# A nanobody against a Ligilactobacillus aviarius conjugal transfer protein

The target is a conjugal transfer protein from Ligilactobacillus aviarius, or possibly one domain of it. The site consists mostly of β-strands and neighbouring loops, with a small contribution from a helix.

Target sequence: MLNNQSRKKGGYSLECTQKYVNPTGIFTYCGVMPEPVREYVDGKYTDRILANKVYVMQDTPDSKQNPICVKVLQPNLQELQFGQKLTFDNLLACEFFSGNRKDVYFKADNLHLKEAK

Starting nanobody (VHH): QVQLQESGGGLVQPGGSLRLSCSASGSDHIFLLMGWYRQALGKQRELVANIQSDGTANYIDSVKGRFTISRDNAKNMVYLQMNSLKPEDTAVYFCNAVDHYSGRSLSLDSYWGQGTQVTVSS

Here is the predicted structure of the unmutated complex.
Amino acid sequence: MLNNQSRKKGGYSLECTQKYVNPTGIFTYCGVMPEPVREYVDGKYTDRILANKVYVMQDTPDSKQNPICVKVLQPNLQELQFGQKLTFDNLLACEFFSGNRKDVYFKADNLHLKEAK
Amino acid sequence: QVQLQESGGGLVQPGGSLRLSCSASGSDHIFLLMGWYRQALGKQRELVANIQSDGTANYIDSVKGRFTISRDNAKNMVYLQMNSLKPEDTAVYFCNAVDHYSGRSLSLDSYWGQGTQVTVSS
């Protein structure tokens, strides 16, 4: 078996976030159905939704982190449609290192739809 | 290692058609999402269309009815049929493929091609 140890470096921080995204920037919903994160109790998942994973694009010169997956700590998401512009409250990233691989995770407290103008 | 290669760009008159192709090599599995982005001179890269592994496709409003995205999962190919082309469609078109990192549902691997120029001009 390959080494499956993960090493989280620095936790969630604004400094880490700014390496990858503008945390107050505008993002575009990419049309992939949000994936619910369900409560896990006594070895089983319940029907209670704690968060939703949302796939979004950012308009940035560095497109290597596009699309990204953001865990939004908002159990009841408003309906999303492909191409809608949105923003996040408290968008933060952290880095995980596993062997020679670096992974970047994103979370936010909420998302807000932005009307096109 | 995953590599994406676009082809099919070129110069075409308004009202013409082009078909873009993108091949993905170095992967033995089906990508979660494949798509086309474009970047016009002096503008940011924008999504044009994407298509999920089950064939569900999305388009931005400005290309709906003119562009058709499709994919061949067996060949790891994605296509963009572009009809009724307009000068505002002029851009470098980039292929994108997205996969889950093995065993990590919140971390995505995103791959990009080098781009192919589409120019629509009289």

Residues are numbered sequentially along each chain, not by an antibody scheme. All structures and binding effects here are inferred by computation, not observed. Each round mutates the parent sequence, meaning the best design so far, and is compared with it.

## CDR1, CDR2 and binder position 101

Problem: Does N50F make this nanobody a weaker binder of the target?

Solution: Yes, it is predicted to be weaker, so the parent stays. Binder N50, in CDR2, hydrogen-bonds to the backbone of target C30. Phenylalanine is bulkier and cannot make that bond, which may be why the mutant has no reliable modelled placement.

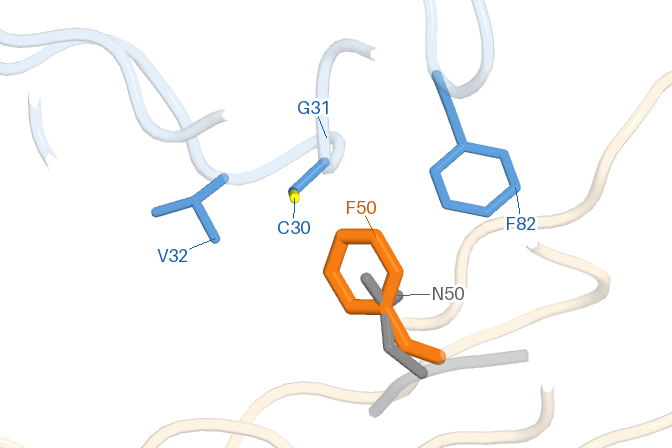
Binder N50F, with the old side chain in gray, the new one in orange and target C30, G31, V32 and F82 in blue. These views use one predicted model apiece and draw its polar contacts as dashes; some don't hold up in repeat predictions, and the text doesn't count them.

Problem: Does L32Y render the binder less effective?

Solution: No, it is computed to be about equally effective and is not kept. Binder L32, in CDR1, rests against target Y55. The larger tyrosine also reaches target V32, without evident benefit.

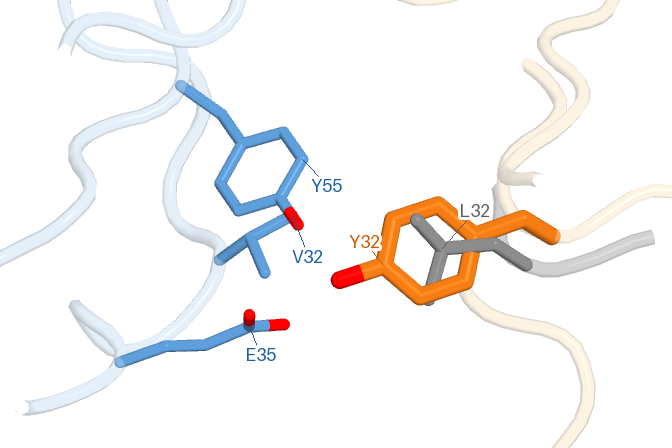
Binder L32Y beside target V32, E35 and Y55.

Problem: Do N50I and Q52M together do anything to binding?

Solution: Yes, they weaken predicted binding and are dropped. In the parent's CDR2, N50 bonds to the target C30 backbone and Q52 lies against target V32. With both amides replaced by nonpolar groups, the complex cannot be modelled with confidence. Losing the N50 bond would fit round 1, but the two mutations cannot be separated.

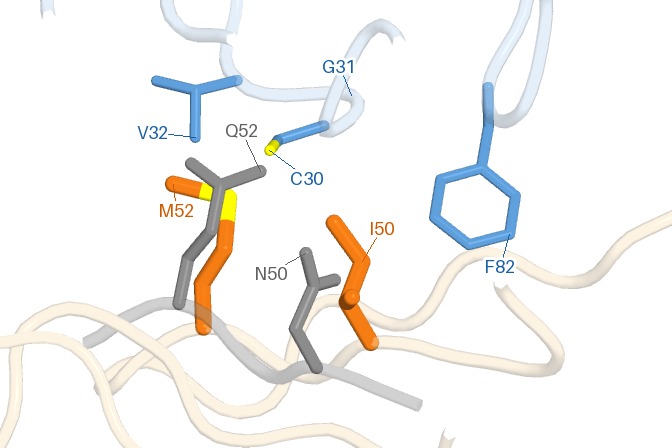
Binder N50I and Q52M near target C30, G31, V32 and F82.

Problem: Tell me whether Y101D affects how the binder binds the target.

Solution: It seems to: modelled binding weakens, and the parent stands. Binder Y101, in CDR3, leans on target R101. Aspartate might be expected to pair with arginine, but no dependable pose emerges. Perhaps it is too short, or is repelled by nearby target D103.

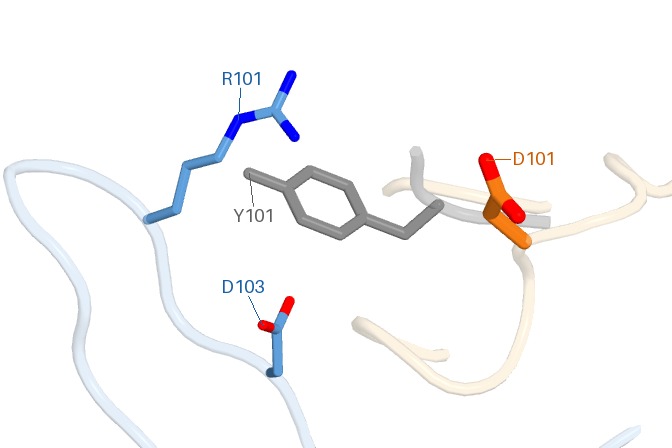
Binder Y101D near target R101 and D103.

Problem: Does L33I make the nanobody a weaker binder?

Solution: Yes, weaker by prediction, so L33 stays. This CDR1 leucine contacts target V32, while the isoleucine version has no trustworthy placement. The two are similarly hydrophobic, so shape may matter: isoleucine branches closer to the backbone.

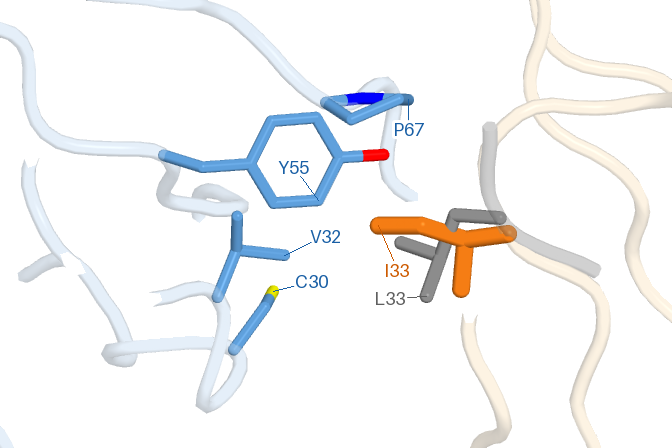
Binder L33I near target C30, V32, Y55 and P67.

## CDR3 and the target's strands

Problem: Does S107I render the binder less effective?

Solution: No, it is predicted to be more effective, and it joins the parent sequence. Binder S107 hydrogen-bonds to target D103 and touches target Y105. Isoleucine instead settles among target Y20, N66, V104 and F106, a largely hydrophobic group that plausibly suits it better.

The pose shifts too. Binder L108 gains a backbone hydrogen bond with target P67, and both L108 and binder S110 pack against that proline. Binder Y37, Y101 and L106 lose contact with target M57, R101 and K53, respectively.

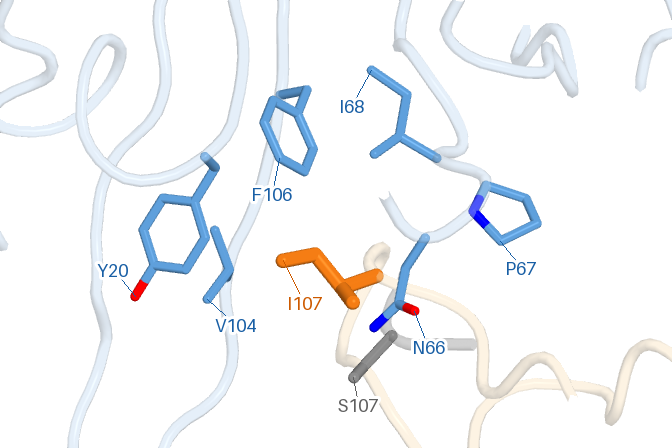
Binder S107I among target Y20, N66, V104 and F106, with the old binder laid onto the new pose.

Problem: Does L106M do anything to binding at all?

Solution: Yes, it strengthens computed binding and is carried forward. Both residues pair their backbone with target C69 and V104 and lie against target C69 and Y105. The flexible methionine also reaches target F106, and the backbone of binder R104 gains a hydrogen bond to target Y105. The gain may come from a better-seated loop as much as from side-chain packing.

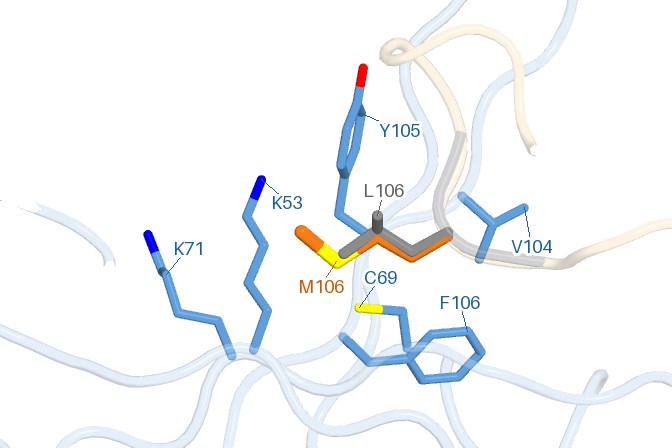
Binder L106M beside target C69, V104, Y105 and F106.

Problem: Tell me whether N96G with S102L affects binding.

Solution: It seems to: predicted binding weakens, and neither is kept. In CDR3, N96 grazes target M57 and S102 hydrogen-bonds to target R101. Neither replacement holds a lasting contact, and binder Q52 loses its bond to the target G31 backbone. Lost polar bonds or a loop loosened by glycine could be responsible.

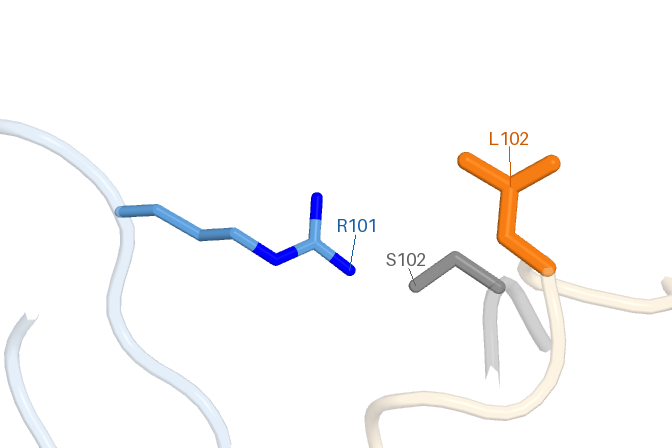
Binder S102L near target R101.

## CDR1 and the middle of CDR3

Problem: Does L32F make the nanobody a weaker binder?

Solution: No, a stronger one in the model, and F32 enters the parent. Phenylalanine keeps leucine's contact with target Y55 and adds target V32. Binder I107 now reaches target I68, although the bonds from binder Q52 to target G31 and from binder R104 to target Y105 disappear.

Tyrosine touches the same two residues in round 2 without gain. Its hydroxyl may be unhelpful here, but the parent has also changed in between.

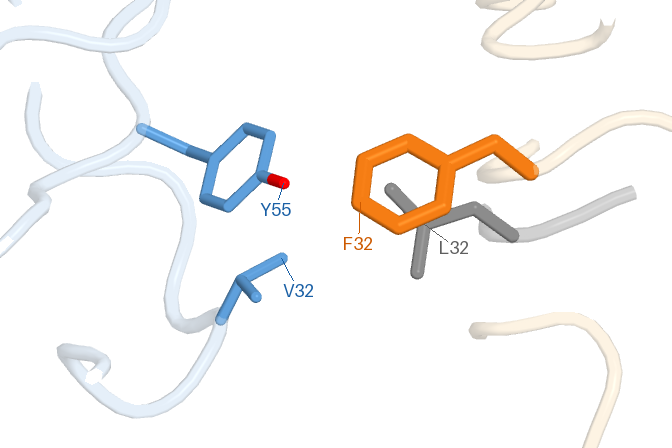
Binder L32F beside target V32 and Y55.

Problem: Does S105R render the binder less effective?

Solution: Yes, it is expected to be less effective and is discarded. Binder S105 sits against target D103 and hydrogen-bonds to the target V104 backbone. Arginine only brushes target R101 and D103. New contacts from binder M106 and S110 apparently do not make up for the small hydroxyl's bond.

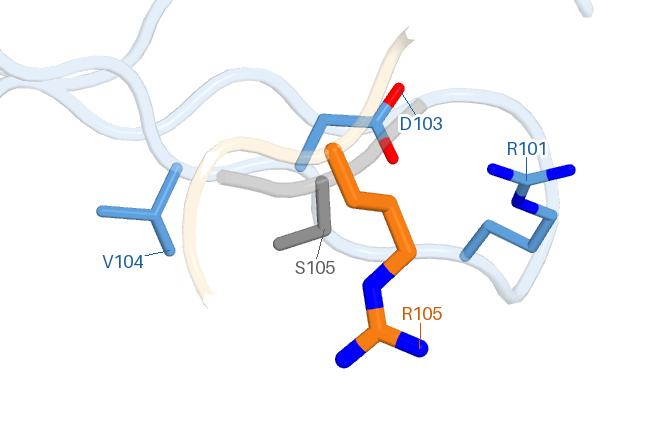
Binder S105R near target R101, D103 and V104.

Problem: Do L33E and R104Y together do anything to binding?

Solution: Yes, they greatly weaken predicted binding, so the parent is unchanged. Binder L33, now against target C30, becomes a glutamate that touches and hydrogen-bonds to target Y55. Binder R104, close to the like charge of target R101, becomes a tyrosine that only skims target D103 and Y105. Partly burying glutamate's charge could be costly, but neither mutation is tested alone.

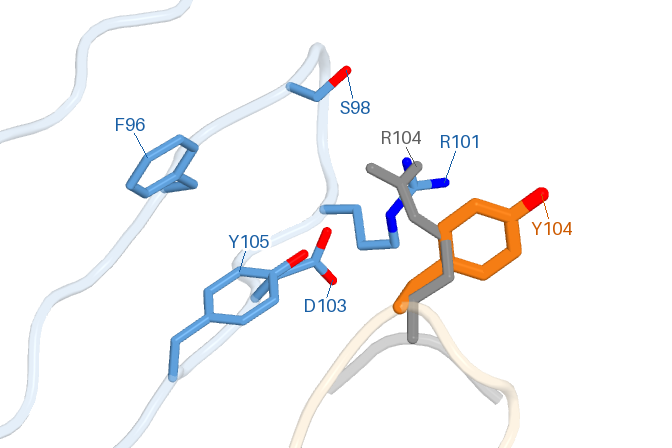
Binder R104Y near target R101, D103 and Y105.

## CDR3 positions 104 to 109

Problem: Tell me whether M106I with I107S affects binding.

Solution: It seems to: modelled binding weakens sharply, and both are rejected. Binder position 106 loses its backbone bonds to target C69 and V104, touching only target Y105. Serine at 107 retains target V104 but loses Y20, N66, I68 and F106. Binder S105 and L33 lose their contacts too. The pair appears to unseat the loop, though each mutation's share is unknown.

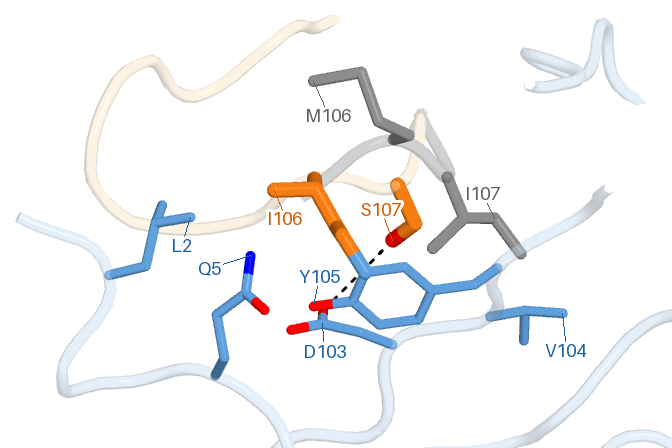
Binder M106I and I107S near target D103, V104 and Y105, with the old binder laid onto the new pose.

Problem: Does I107T make the nanobody a weaker binder?

Solution: Yes, far weaker by prediction, so isoleucine stays. Threonine still touches target V104 and F106 but no longer reaches Y20, N66 or I68. It is branched like isoleucine yet smaller and polar, suggesting that this pocket needs hydrophobic bulk.

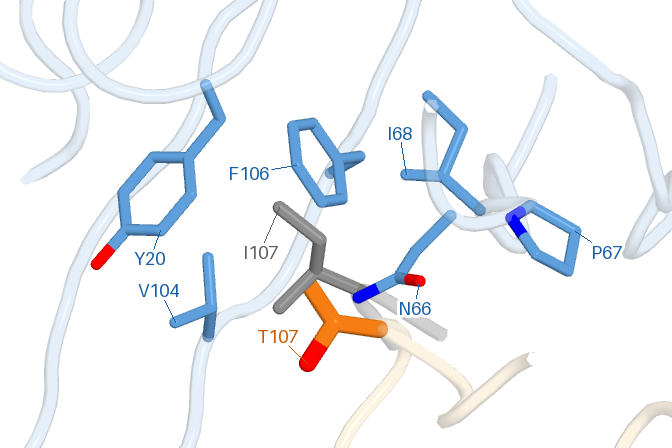
Binder I107T among target Y20, N66, I68, V104 and F106.

Problem: Does D109Y render the binder less effective?

Solution: No, it is computed to be about as effective and is not adopted. Binder D109 only grazes target N66, and tyrosine does little more at target N66 and P67. Binder M106 picks up target V70 and K71 while binder I107 loses target I68, with no clear net effect.

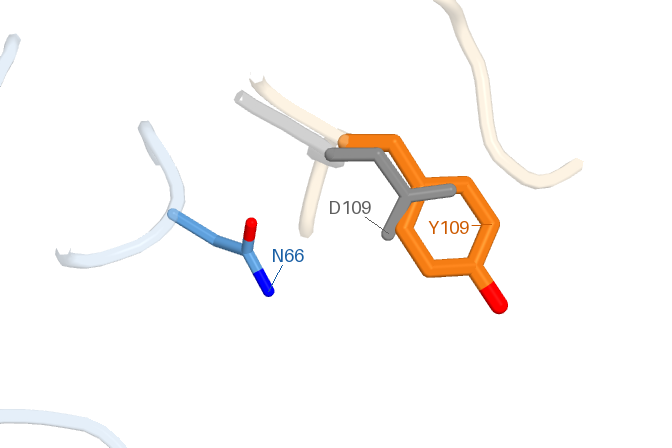
Binder D109Y near target N66.

Problem: Does D109V do anything to binding at all?

Solution: Not really: it is neutral in the prediction, and D109 remains. Valine also makes only glancing contact with target N66 and P67. As in the previous round, the backbone of binder S110 gains a bond to target N66. Acidic, aromatic and aliphatic residues fare alike, probably because this side chain contributes so little contact.

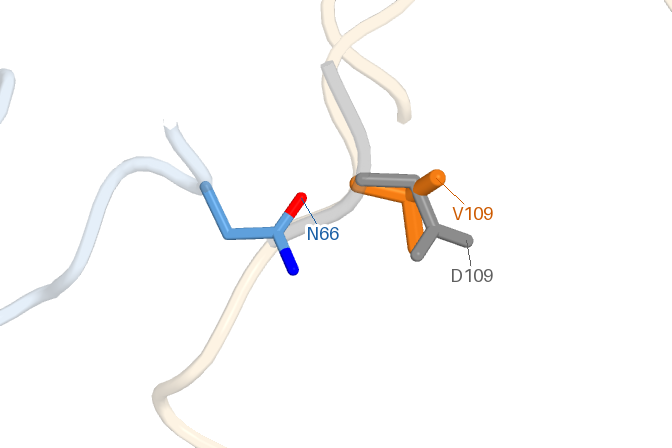
Binder D109V near target N66.

Problem: Tell me whether R104G affects binding.

Solution: It doesn't appear to in the model, so the parent stays. Glycine removes the positive charge near target R101 and has only faint contact with target D103 and Y105. Any relief from repulsion may be offset by added flexibility. Losing arginine alone therefore seems unlikely to explain round 11.

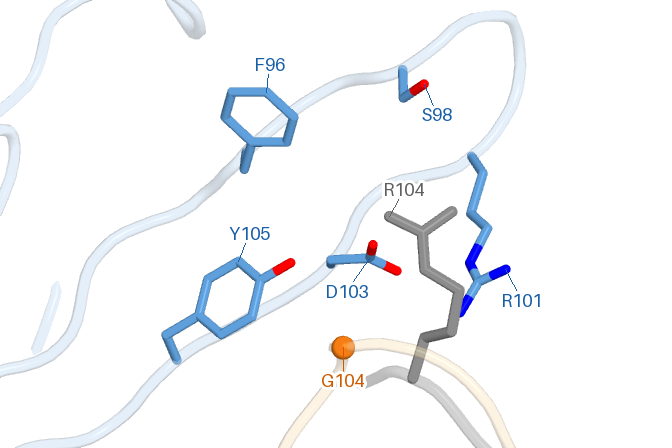
Binder R104G near target R101, D103 and Y105.

Problem: Does L108V make the nanobody a weaker binder?

Solution: Yes, it is predicted to be much weaker, and leucine is retained. Binder L108 packs against target Y55 and P67. Valine keeps the backbone bond with P67 but loses both packing contacts, presumably because it is too short. Binder L33 and Y37 also lose target C30 and M57, respectively.

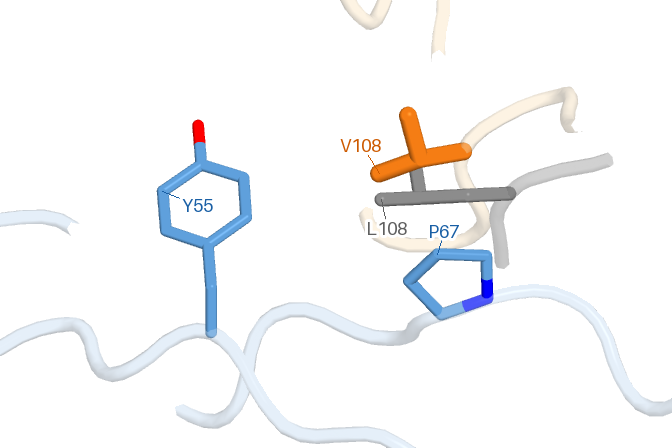
Binder L108V beside target Y55 and P67.

Problem: Does M106G render the binder less effective?

Solution: No, it is modelled as about equally effective, and M106 stays. Glycine gives up packing against target C69 and Y105 but preserves the backbone bonds with target C69 and V104. The backbone thus seems to do the essential work. The contacts do not fully explain why methionine beats leucine yet only ties with glycine.

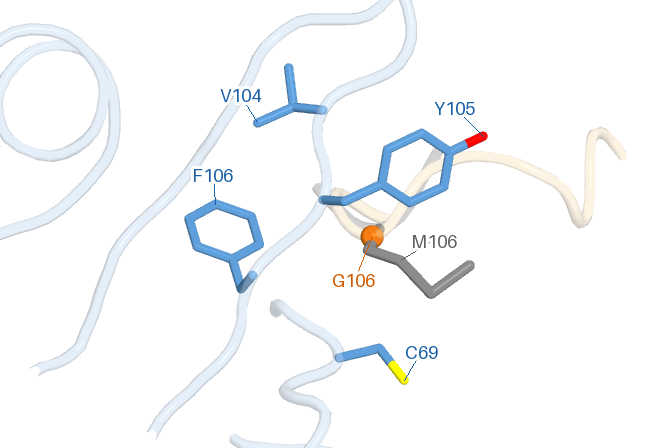
Binder M106G beside target C69, V104, Y105 and F106.

Problem: Do S102G and I107Y together do anything to binding?

Solution: Yes, they strengthen predicted binding, and both are kept. Binder S102 by now barely reaches target R101, and glycine makes no persistent contact. Y107 touches the same target residues as isoleucine: Y20, N66, I68, V104 and F106. Its ring may fill this partly aromatic pocket better, but glycine could also help the loop bend, so neither earns sole credit.

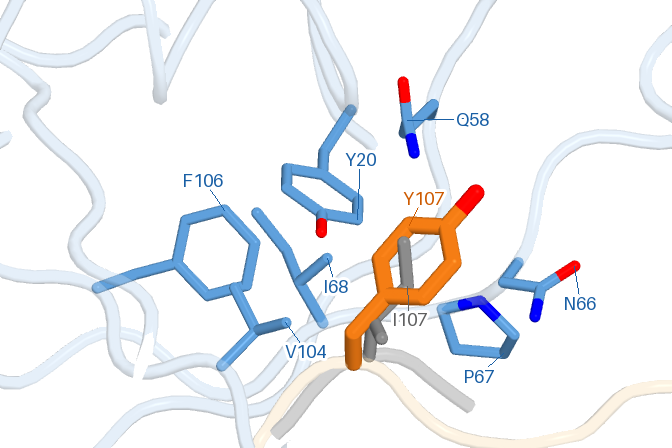
Binder I107Y among target Y20, N66, I68, V104 and F106.

## The whole interface

The best design carries L32F, S102G, L106M and S107Y. It is predicted to bind far better than the starting nanobody, with a confidently modelled interface.

Final sequence: QVQLQESGGGLVQPGGSLRLSCSASGSDHIFFLMGWYRQALGKQRELVANIQSDGTANYIDSVKGRFTISRDNAKNMVYLQMNSLKPEDTAVYFCNAVDHYGGRSMYLDSYWGQGTQVTVSS

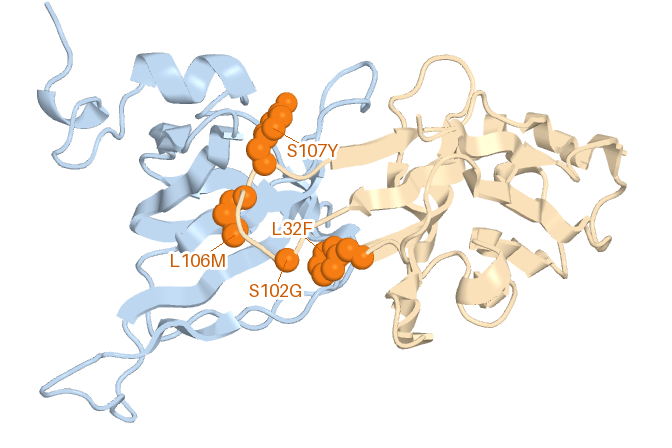
The final complex, with the target in pale blue, the binder in pale orange and side chains that differ from the start as orange spheres.

The predictions favor a CDR3 held by backbone hydrogen bonds, from binder 106 to target C69 and V104 and from binder 108 to target P67. Between them, binder 107 does best with a large, mostly nonpolar side chain, isoleucine or tyrosine, against target Y20, I68, V104 and F106. Binder 108 favors leucine's reach to target Y55 and P67, and binder 105 a serine bonded to the target V104 backbone.

Outside CDR3, they favor phenylalanine at binder 32 against target V32 and Y55, leucine at 33, and asparagine at 50 bonded to the target C30 backbone. Binder Y37, R45, L47, N58, I60 and W112 add untested contacts with target M57, S63, K64 and F82. Binder 104 and 106 tolerate glycine, and 109 accepts varied side chains.

The predictions argue against small polar residues at binder 107, a shorter side chain at 108, arginine at 105, isoleucine at 33, hydrophobic replacements at 50 and, at least in the starting design, aspartate at 101.